# Nanobody mutations against a gamma-glutamylcyclotransferase family protein

The nanobody covered a surface of loops, helices and strands on a gamma-glutamylcyclotransferase family protein from Eubacteriales. This surface combined aromatic and aliphatic side chains with basic residues and a polar loop. No binding was measured: every structure here was computed, and every outcome was inferred from those models.

Target sequence: MTKEKLYIAYGSNLHLEQMAMRCPSAKARGHAVLHDHELLFRTSGNNIIGAVATVEPKVGSSVPVLLWSITGKDEKALDRYEGFPALYQKKNVEVDAGGRNVSAMIYVMAPGFEYGIPSAFYLHLISEGYRSAGFDLSGLLAACKHSSDLALDRWFQTQAQELAESRLEMRF

Starting nanobody: QVQLQESGGGLVQAGGSLRLSCAASGNIIGLAYLGWYRQAPGKEREFVAAISLNGSTDYADSVKGRFTISRDNAKNTVYLQMNSLKPEDTAVYYCASPLELYWGQGTQVTVSS

A model of the two together, with the target as the first chain:
Amino acid sequence: MTKEKLYIAYGSNLHLEQMAMRCPSAKARGHAVLHDHELLFRTSGNNIIGAVATVEPKVGSSVPVLLWSITGKDEKALDRYEGFPALYQKKNVEVDAGGRNVSAMIYVMAPGFEYGIPSAFYLHLISEGYRSAGFDLSGLLAACKHSSDLALDRWFQTQAQELAESRLEMRF
Amino acid sequence: QVQLQESGGGLVQAGGSLRLSCAASGNIIGLAYLGWYRQAPGKEREFVAAISLNGSTDYADSVKGRFTISRDNAKNTVYLQMNSLKPEDTAVYYCASPLELYWGQGTQVTVSS
Repeated sequence: MTKEKLYIAYGSNLHLEQMAMRCPSAKARGHAVLHDHELLFRTSGNNIIGAVATVEPKVGSSVPVLLWSITGKDEKALDRYEGFPALYQKKNVEVDAGGRNVSAMIYVMAPGFEYGIPSAFYLHLISEGYRSAGFDLSGLLAACKHSSDLALDRWFQTQAQELAESRLEMRF
Repeated sequence: QVQLQESGGGLVQAGGSLRLSCAASGNIIGLAYLGWYRQAPGKEREFVAAISLNGSTDYADSVKGRFTISRDNAKNTVYLQMNSLKPEDTAVYYCASPLELYWGQGTQVTVSS
């Protein structure tokens, strides 16, 4: 008997056909809610565009997720897809599946990435996953706007500081 | 963005060797983990090998012991050393980032018997 574990998807792996190709043994087990977390987009600090999805603790916020049952072979395929452990790392979280508390594995980005703006292509890919799962796109768009606003604020602060330092150097 | 450029493919006799290169530029997301995939005519694309920024490696069972992946972080380049090549290794080899977001153009490897 193959040992299986529960895994939750909040991004591109919401798409049933893509998941079936990547993880042929995986079974969708239904919708759930990851409470007290928010959806975010992060990238490297030197590139504001090209951010990818993650979730982080945030009291009062929730992220819709799709619960999967996966085998060890499926998990190996997901690790390769996610770039584990360098890009994404794994942890266990509790999700609300129709009022039941369910423990499941989740991929979250490794520490050290900045807020960023997802590419149009990547955002579209996630939006197809949302549509496939029947999730409301408004939450995805709000998360994208939030991360993009923070990225732009940081970019602007950096430019303002660079300009101020350049002017001080030129006073002589 | 991430740009990936493969090179080093070619024609080689069975038992021979080739070294593929994947030069990467751009966002650290694409540099943190790079993988090689291959696709033979009429077949599904399959995983070959991957290497993370810290040097950790992963190999498909079909290539273990024959292929070695490595990276030169100063050049942002990943290498695939392919030894003891077999006709079954004939394919277009692609370099790819995580999440399958970025792919190179591919380089042809042909192993004659």

Numbering is sequential along each chain and follows no antibody scheme. At the start, the binder's CDR3 loop placed Leu99 among target Val52, Tyr81, Glu82, Tyr88 and Tyr122. Binder Glu100 and Asp58 formed salt bridges with target Arg22 and Arg80, respectively, while CDR1 lay along the target loop around Ser44. Each candidate was made from, and compared with, the best design so far, called the working design.

## Ala32Pro, Ser52Asp and Leu53Arg

The candidate with Ala32Pro in CDR1 and Ser52Asp and Leu53Arg in CDR2 ranked higher and became the working design. The old alanine and serine had only grazed target Ala86. Both replacements packed against it, and the proline also reached target Phe113, while binder position 53 had no stable contact before or after. Binder Asn27 lost its hydrogen bond to target Ile49, and binder Ile28 left target Ser44. Proline's rigid, nonpolar ring may have suited the patch, but no mutation was tested alone.

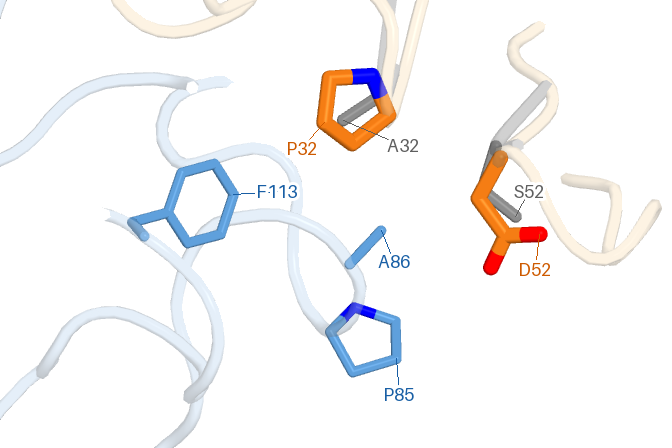
Ala32Pro and Ser52Asp, with old side chains in gray, new ones in orange, and target Pro85, Ala86 and Phe113 in blue. These views use one predicted model apiece and draw its polar contacts as dashes; the text follows the consensus of the predictions, so the two can differ.

## Asn27Ser, Glu100Ile and Leu101Pro

Combining Asn27Ser, Glu100Ile and Leu101Pro gave a candidate that ranked far lower. Serine lost the asparagine's hydrogen bonds to the target's polar loop, isoleucine lost the salt bridge to target Arg22, and proline only brushed target Ser119 and Phe121, whereas leucine had rested on Phe121 and Tyr122. The pose shifted, and binder Leu99 lost its backbone hydrogen bond to target Tyr81. Removing a charge while constraining the backbone may have displaced CDR3.

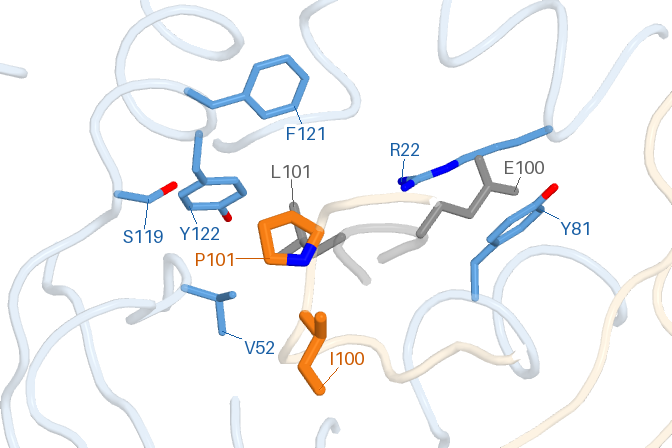
Leu101Pro and Glu100Ile with target Arg22, Tyr81, Phe121 and Tyr122.

## Ile29Phe and Leu101Met

Ile29Phe with Leu101Met was inferior by the score. The CDR1 isoleucine had nestled against target Thr43, Val52, Leu87 and Phe113, but phenylalanine found no lasting contact, perhaps because its ring was too bulky. Methionine kept the leucine's contact with target Tyr122 but not with Phe121.

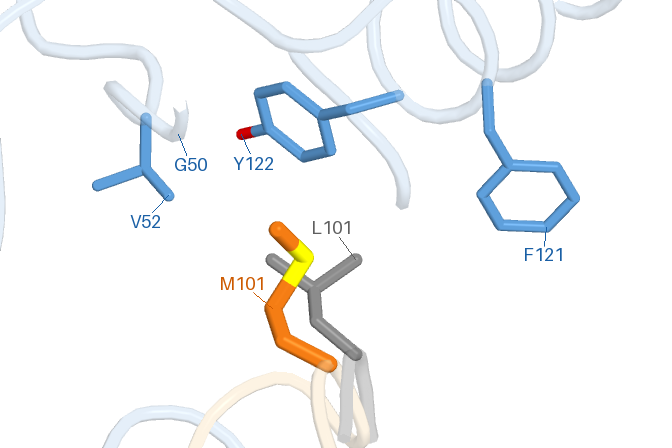
Leu101Met with target Val52, Phe121 and Tyr122.

## Tyr33Phe and Leu99Ile

With Tyr33Phe and Leu99Ile, the nanobody ranked far lower. It could not be placed reliably on the target, so its new contacts were unknown. The CDR1 tyrosine had lain against target Gly83, and the leucine had filled a largely aromatic pocket while forming a backbone hydrogen bond with target Tyr81. Isoleucine branches closer to the backbone and may have fitted poorly, although the missing tyrosine hydroxyl could also have mattered.

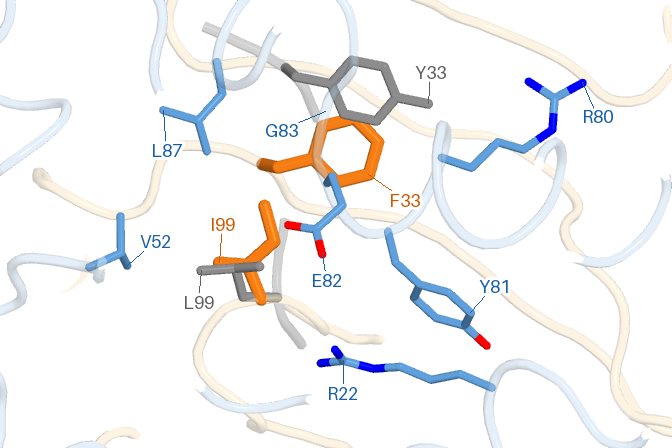
Leu99Ile and Tyr33Phe with target Val52, Arg80, Tyr81 and Gly83.

## Leu99Tyr and Glu100Phe

The CDR3 pair Leu99Tyr and Glu100Phe proved far inferior by the score, and no trustworthy pose emerged. Tyrosine may have been too large for the leucine's pocket, and phenylalanine had no charge to replace the glutamate's pairing with target Arg22.

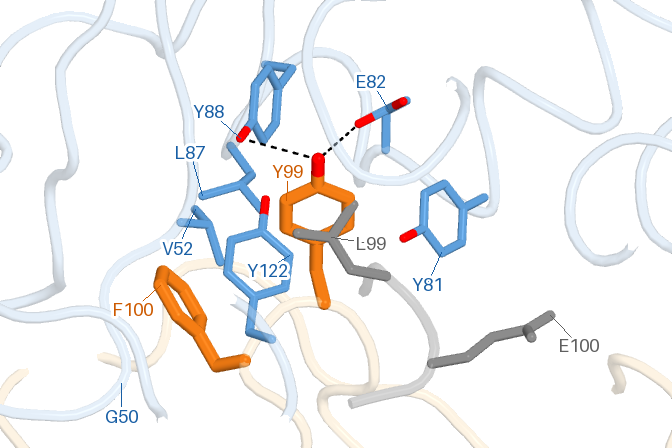
Leu99Tyr and Glu100Phe with target Val52, Tyr81, Tyr88 and Tyr122.

## Asp52Leu, Tyr59Leu and Tyr102Phe

Asp52Leu, Tyr59Leu and Tyr102Phe together ranked far below the working design. Binder Leu52 kept the contact with target Ala86 and added Pro85. Binder position 59 still skimmed target Arg80, and the new phenylalanine lost a faint contact with target Gly50. Elsewhere, binder Tyr33 gained a hydrogen bond to the backbone of target Arg80, while binder Pro98 came off target Gly83. These modest changes did not explain so large a drop.

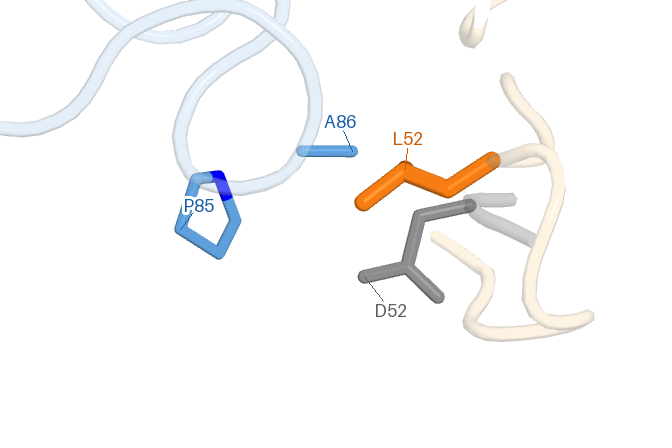
Asp52Leu with target Pro85 and Ala86.

## Tyr59His, Pro98Arg and Leu99Val

The candidate carrying Tyr59His, Pro98Arg and Leu99Val ranked far lower, and its placement was uncertain. The tyrosine had been peripheral, but the CDR3 proline had sat against target Gly83 and Leu87. A long, charged arginine there, beside a valine shorter than the original leucine, probably matched this mostly nonpolar surface poorly.

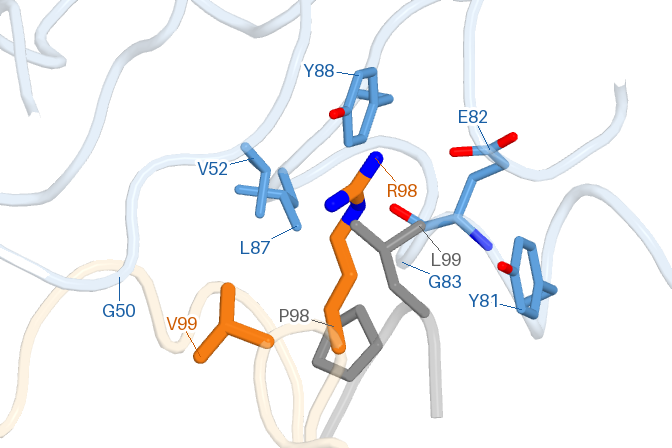
Pro98Arg and Leu99Val, laid onto the earlier design's pose, with target Val52, Tyr81, Gly83 and Leu87.

## Asp52Glu and Leu99Gly

By the score, Asp52Glu with Leu99Gly was far inferior. The modelled complex was too uncertain to interpret. Glutamate lengthened a side chain that had touched target Ala86, while glycine removed the one that had reached target Val52, Tyr88 and Tyr122, plausibly emptying the pocket and loosening CDR3.

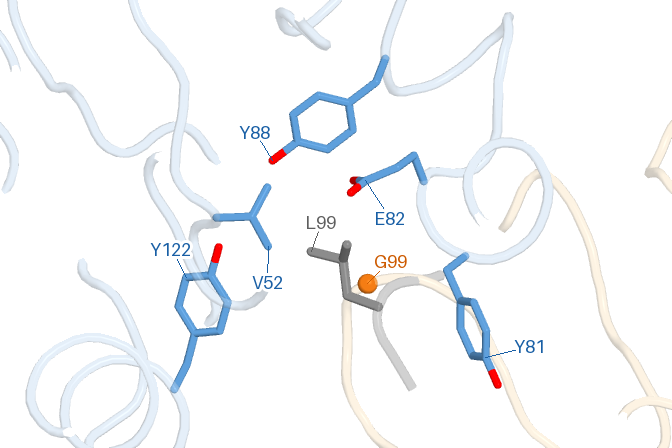
Leu99Gly with target Val52, Tyr81, Glu82, Tyr88 and Tyr122.

## Tyr33Phe and Pro98Ile

Pairing Tyr33Phe with Pro98Ile left the candidate ranked far lower. Phenylalanine kept the tyrosine's contact with target Gly83, and isoleucine retained target Leu87 but traded Gly83 for Glu82. Binder Arg53 gained packing against target Phe113, and binder Tyr102 a hydrogen bond to target Ser119, while binder Pro32 left target Ala86. The added contacts may not have compensated for losing the hydroxyl or proline's hold on the loop's shape.

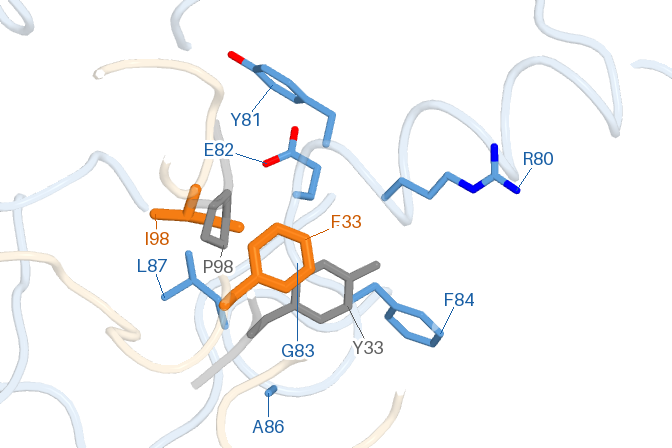
Pro98Ile and Tyr33Phe with target Glu82, Gly83, Ala86 and Leu87.

## Glu100Arg and Leu101Asp

Glu100Arg and Leu101Asp made the nanobody far inferior by the score, with no dependable pose. Arginine put a positive charge where glutamate had paired with target Arg22, and aspartate put a negative one where leucine had covered target Phe121 and Tyr122. Repulsion and the cost of burying a charge were both plausible causes.

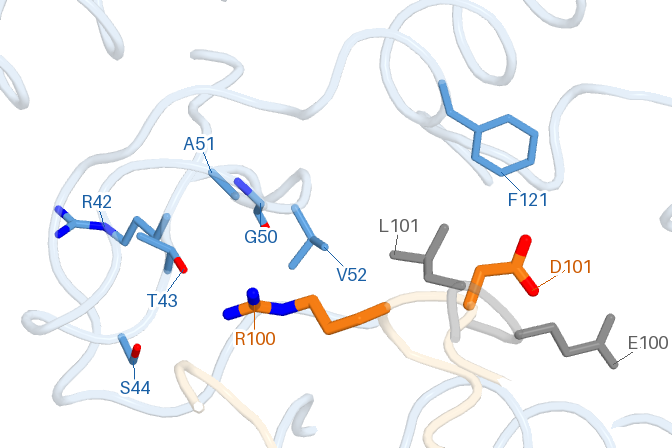
Glu100Arg and Leu101Asp, laid onto the earlier design's pose, with target Arg42, Ser44, Val52 and Phe121.

## Pro98Ala and Leu99Phe

A far lower rank followed Pro98Ala and Leu99Phe, and the binding arrangement was unresolved. Alanine removed the ring that had met target Gly83 and Leu87. Phenylalanine preserved the leucine's hydrophobicity, but its broad, flat ring may not have fitted among the target's tyrosines.

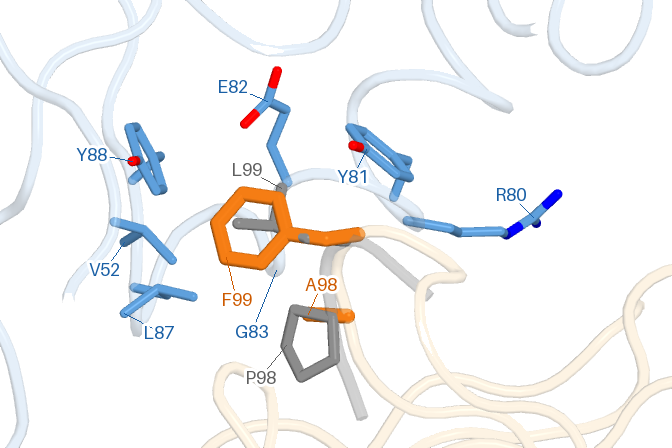
Leu99Phe and Pro98Ala with target Val52, Tyr81, Gly83, Leu87 and Tyr88.

## Tyr33Phe and Pro98Leu

Tyr33Phe combined with Pro98Leu ranked far lower and yielded no credible pose. Both original residues had pressed against target Gly83, where the absence of a side chain allows a close approach. That fit may have been disturbed, but Tyr33Phe was never tried alone, so its share remained unknown.

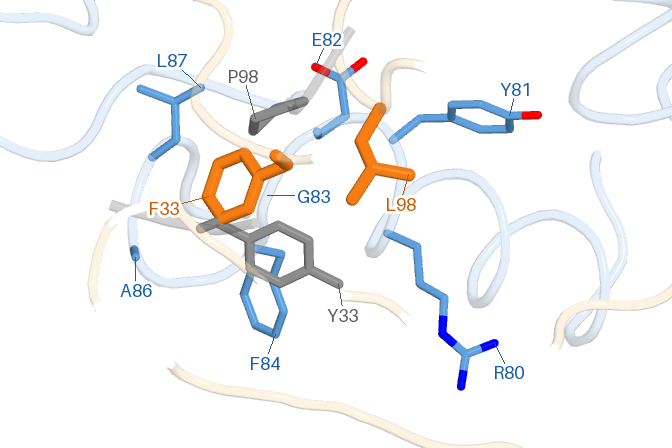
Pro98Leu and Tyr33Phe with target Arg80, Gly83, Phe84 and Leu87.

## Ile28Thr and Leu31Ile

The CDR1 pair Ile28Thr and Leu31Ile was superior by the score, and both mutations entered the working design. Neither old residue had held a consistent contact. Binder Thr28 now hydrogen-bonded through its backbone to target Ser44, which binder Ile31 lightly touched. Since the bond used the backbone, the pair may have helped CDR1 settle against the polar loop, although their contributions could not be separated.

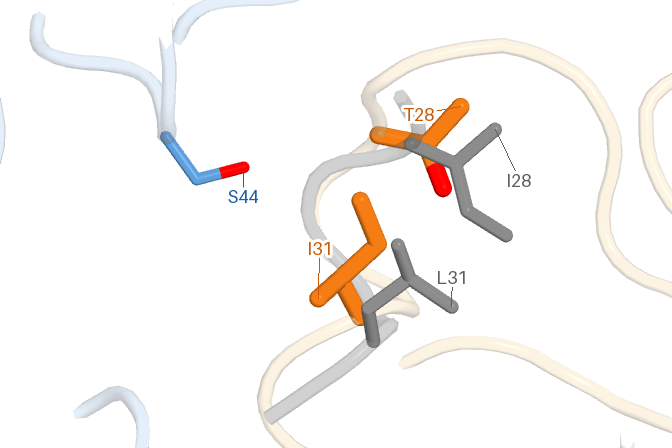
Ile28Thr and Leu31Ile with target Ser44.

## Tyr59Arg and Leu101Ile

Against the updated working design, Tyr59Arg with Leu101Ile ranked far lower. Arginine, like the tyrosine, only grazed target Arg80, but brought a like charge near it. Isoleucine held target Tyr122 and lost Phe121. Although binder Tyr33 gained packing against target Arg80, other CDR1 residues lost contacts with target Ser44, Val52 and Phe113, suggesting that the disturbance spread across the interface.

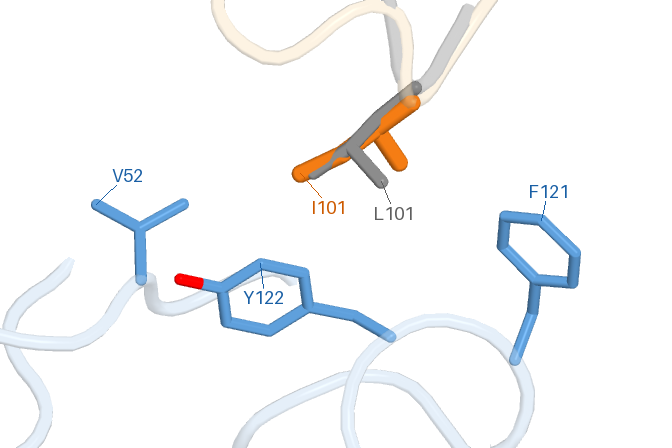
Leu101Ile with target Val52, Phe121 and Tyr122.

## Ile29His and Asp52Met

The candidate with Ile29His and Asp52Met was far inferior by the score. Histidine gave up the isoleucine's packing against target Val52 and Leu87 and merely brushed target Ser44 and Asn46. Methionine met target Pro85 instead of Ala86. Binder Thr28 also lost its hydrogen bond, and binder Pro32 left target Phe113. As with phenylalanine earlier, a ring at binder position 29 seemed a poor substitute for isoleucine.

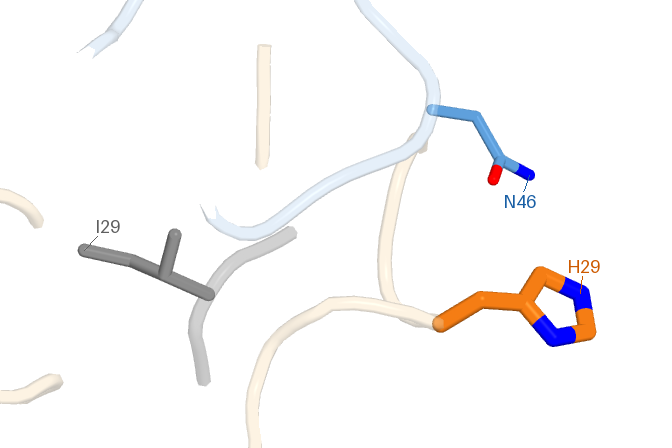
Ile29His with target Asn46, the old binder laid onto the new pose.

## Thr28Asp and Asp58Gly

Thr28Asp plus Asp58Gly ranked far lower, and the nanobody had no well-defined position. Glycine removed the CDR2 carboxylate that had bridged target Lys76 and Arg80, a likely cost. The new aspartate may also have unsettled the backbone bond to target Ser44.

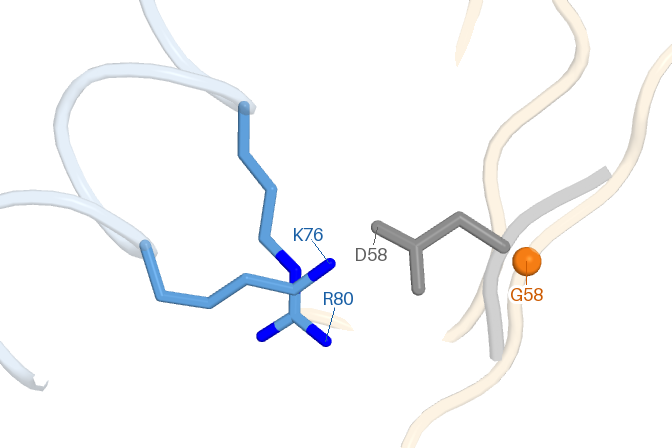
Asp58Gly, laid onto the earlier design's pose, with target Lys76 and Arg80.

## Tyr33Leu and Asp58Phe

With Tyr33Leu and Asp58Phe, the candidate was far inferior by the score and lacked a reliable pose. Leucine replaced the flat ring that had rested on target Gly83, and phenylalanine could not form the aspartate's salt bridges to target Lys76 and Arg80. Either loss could have contributed.

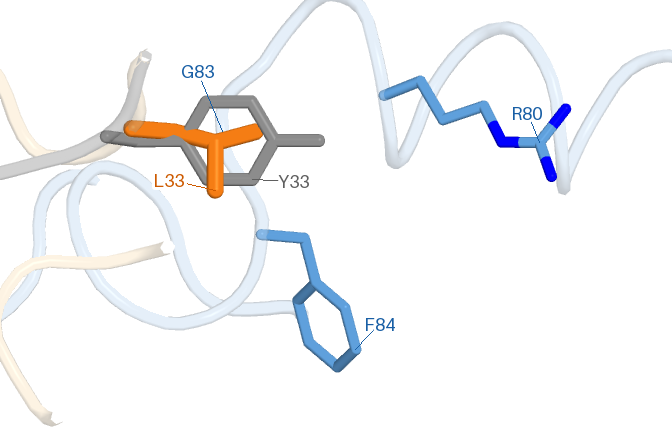
Tyr33Leu, laid onto the earlier design's pose, with target Arg80, Gly83 and Phe84.

## The final design

The best design carried Ile28Thr, Leu31Ile, Ala32Pro, Ser52Asp and Leu53Arg. It ranked far higher than the starting nanobody, and its interface was predicted with confidence.

Final sequence: QVQLQESGGGLVQAGGSLRLSCAASGNTIGIPYLGWYRQAPGKEREFVAAIDRNGSTDYADSVKGRFTISRDNAKNTVYLQMNSLKPEDTAVYYCASPLELYWGQGTQVTVSS

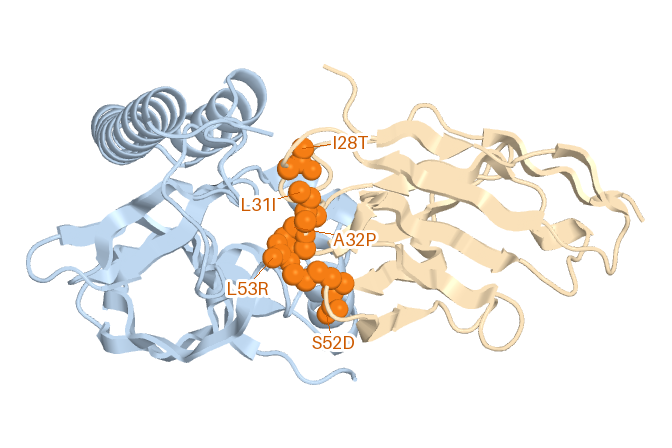
The final complex, with the target in pale blue, the binder in pale orange and the side chains that differ from the start as orange spheres.

## What the predictions favored

In CDR3, the predictions favored a rigid Pro98 against target Gly83 and Leu87, Leu99 in the tyrosine-lined pocket, an acidic Glu100 opposite target Arg22, and Leu101 across target Phe121 and Tyr122. In CDR2, they favored an acidic Asp58 facing target Lys76 and Arg80, with framework Phe47 also against that arginine, and a small Asp52 beside target Ala86.

The preferred CDR1 had an aliphatic Ile29 on target Val52 and Leu87, a compact Pro32 against target Ala86, Leu87 and Phe113, an aromatic Tyr33 over target Gly83, and a backbone hydrogen bond from Thr28 to target Ser44.

The predictions disfavored candidates that removed the acids at binder positions 58 or 100, put a ring at 29, enlarged 52, or replaced Tyr33, Pro98 or the leucines at 99 and 101, even with similar residues. Because the mutations always came in groups, these preferences were inferences, but together they suggested that side-chain shape and charge pairing mattered more than hydrophobicity alone.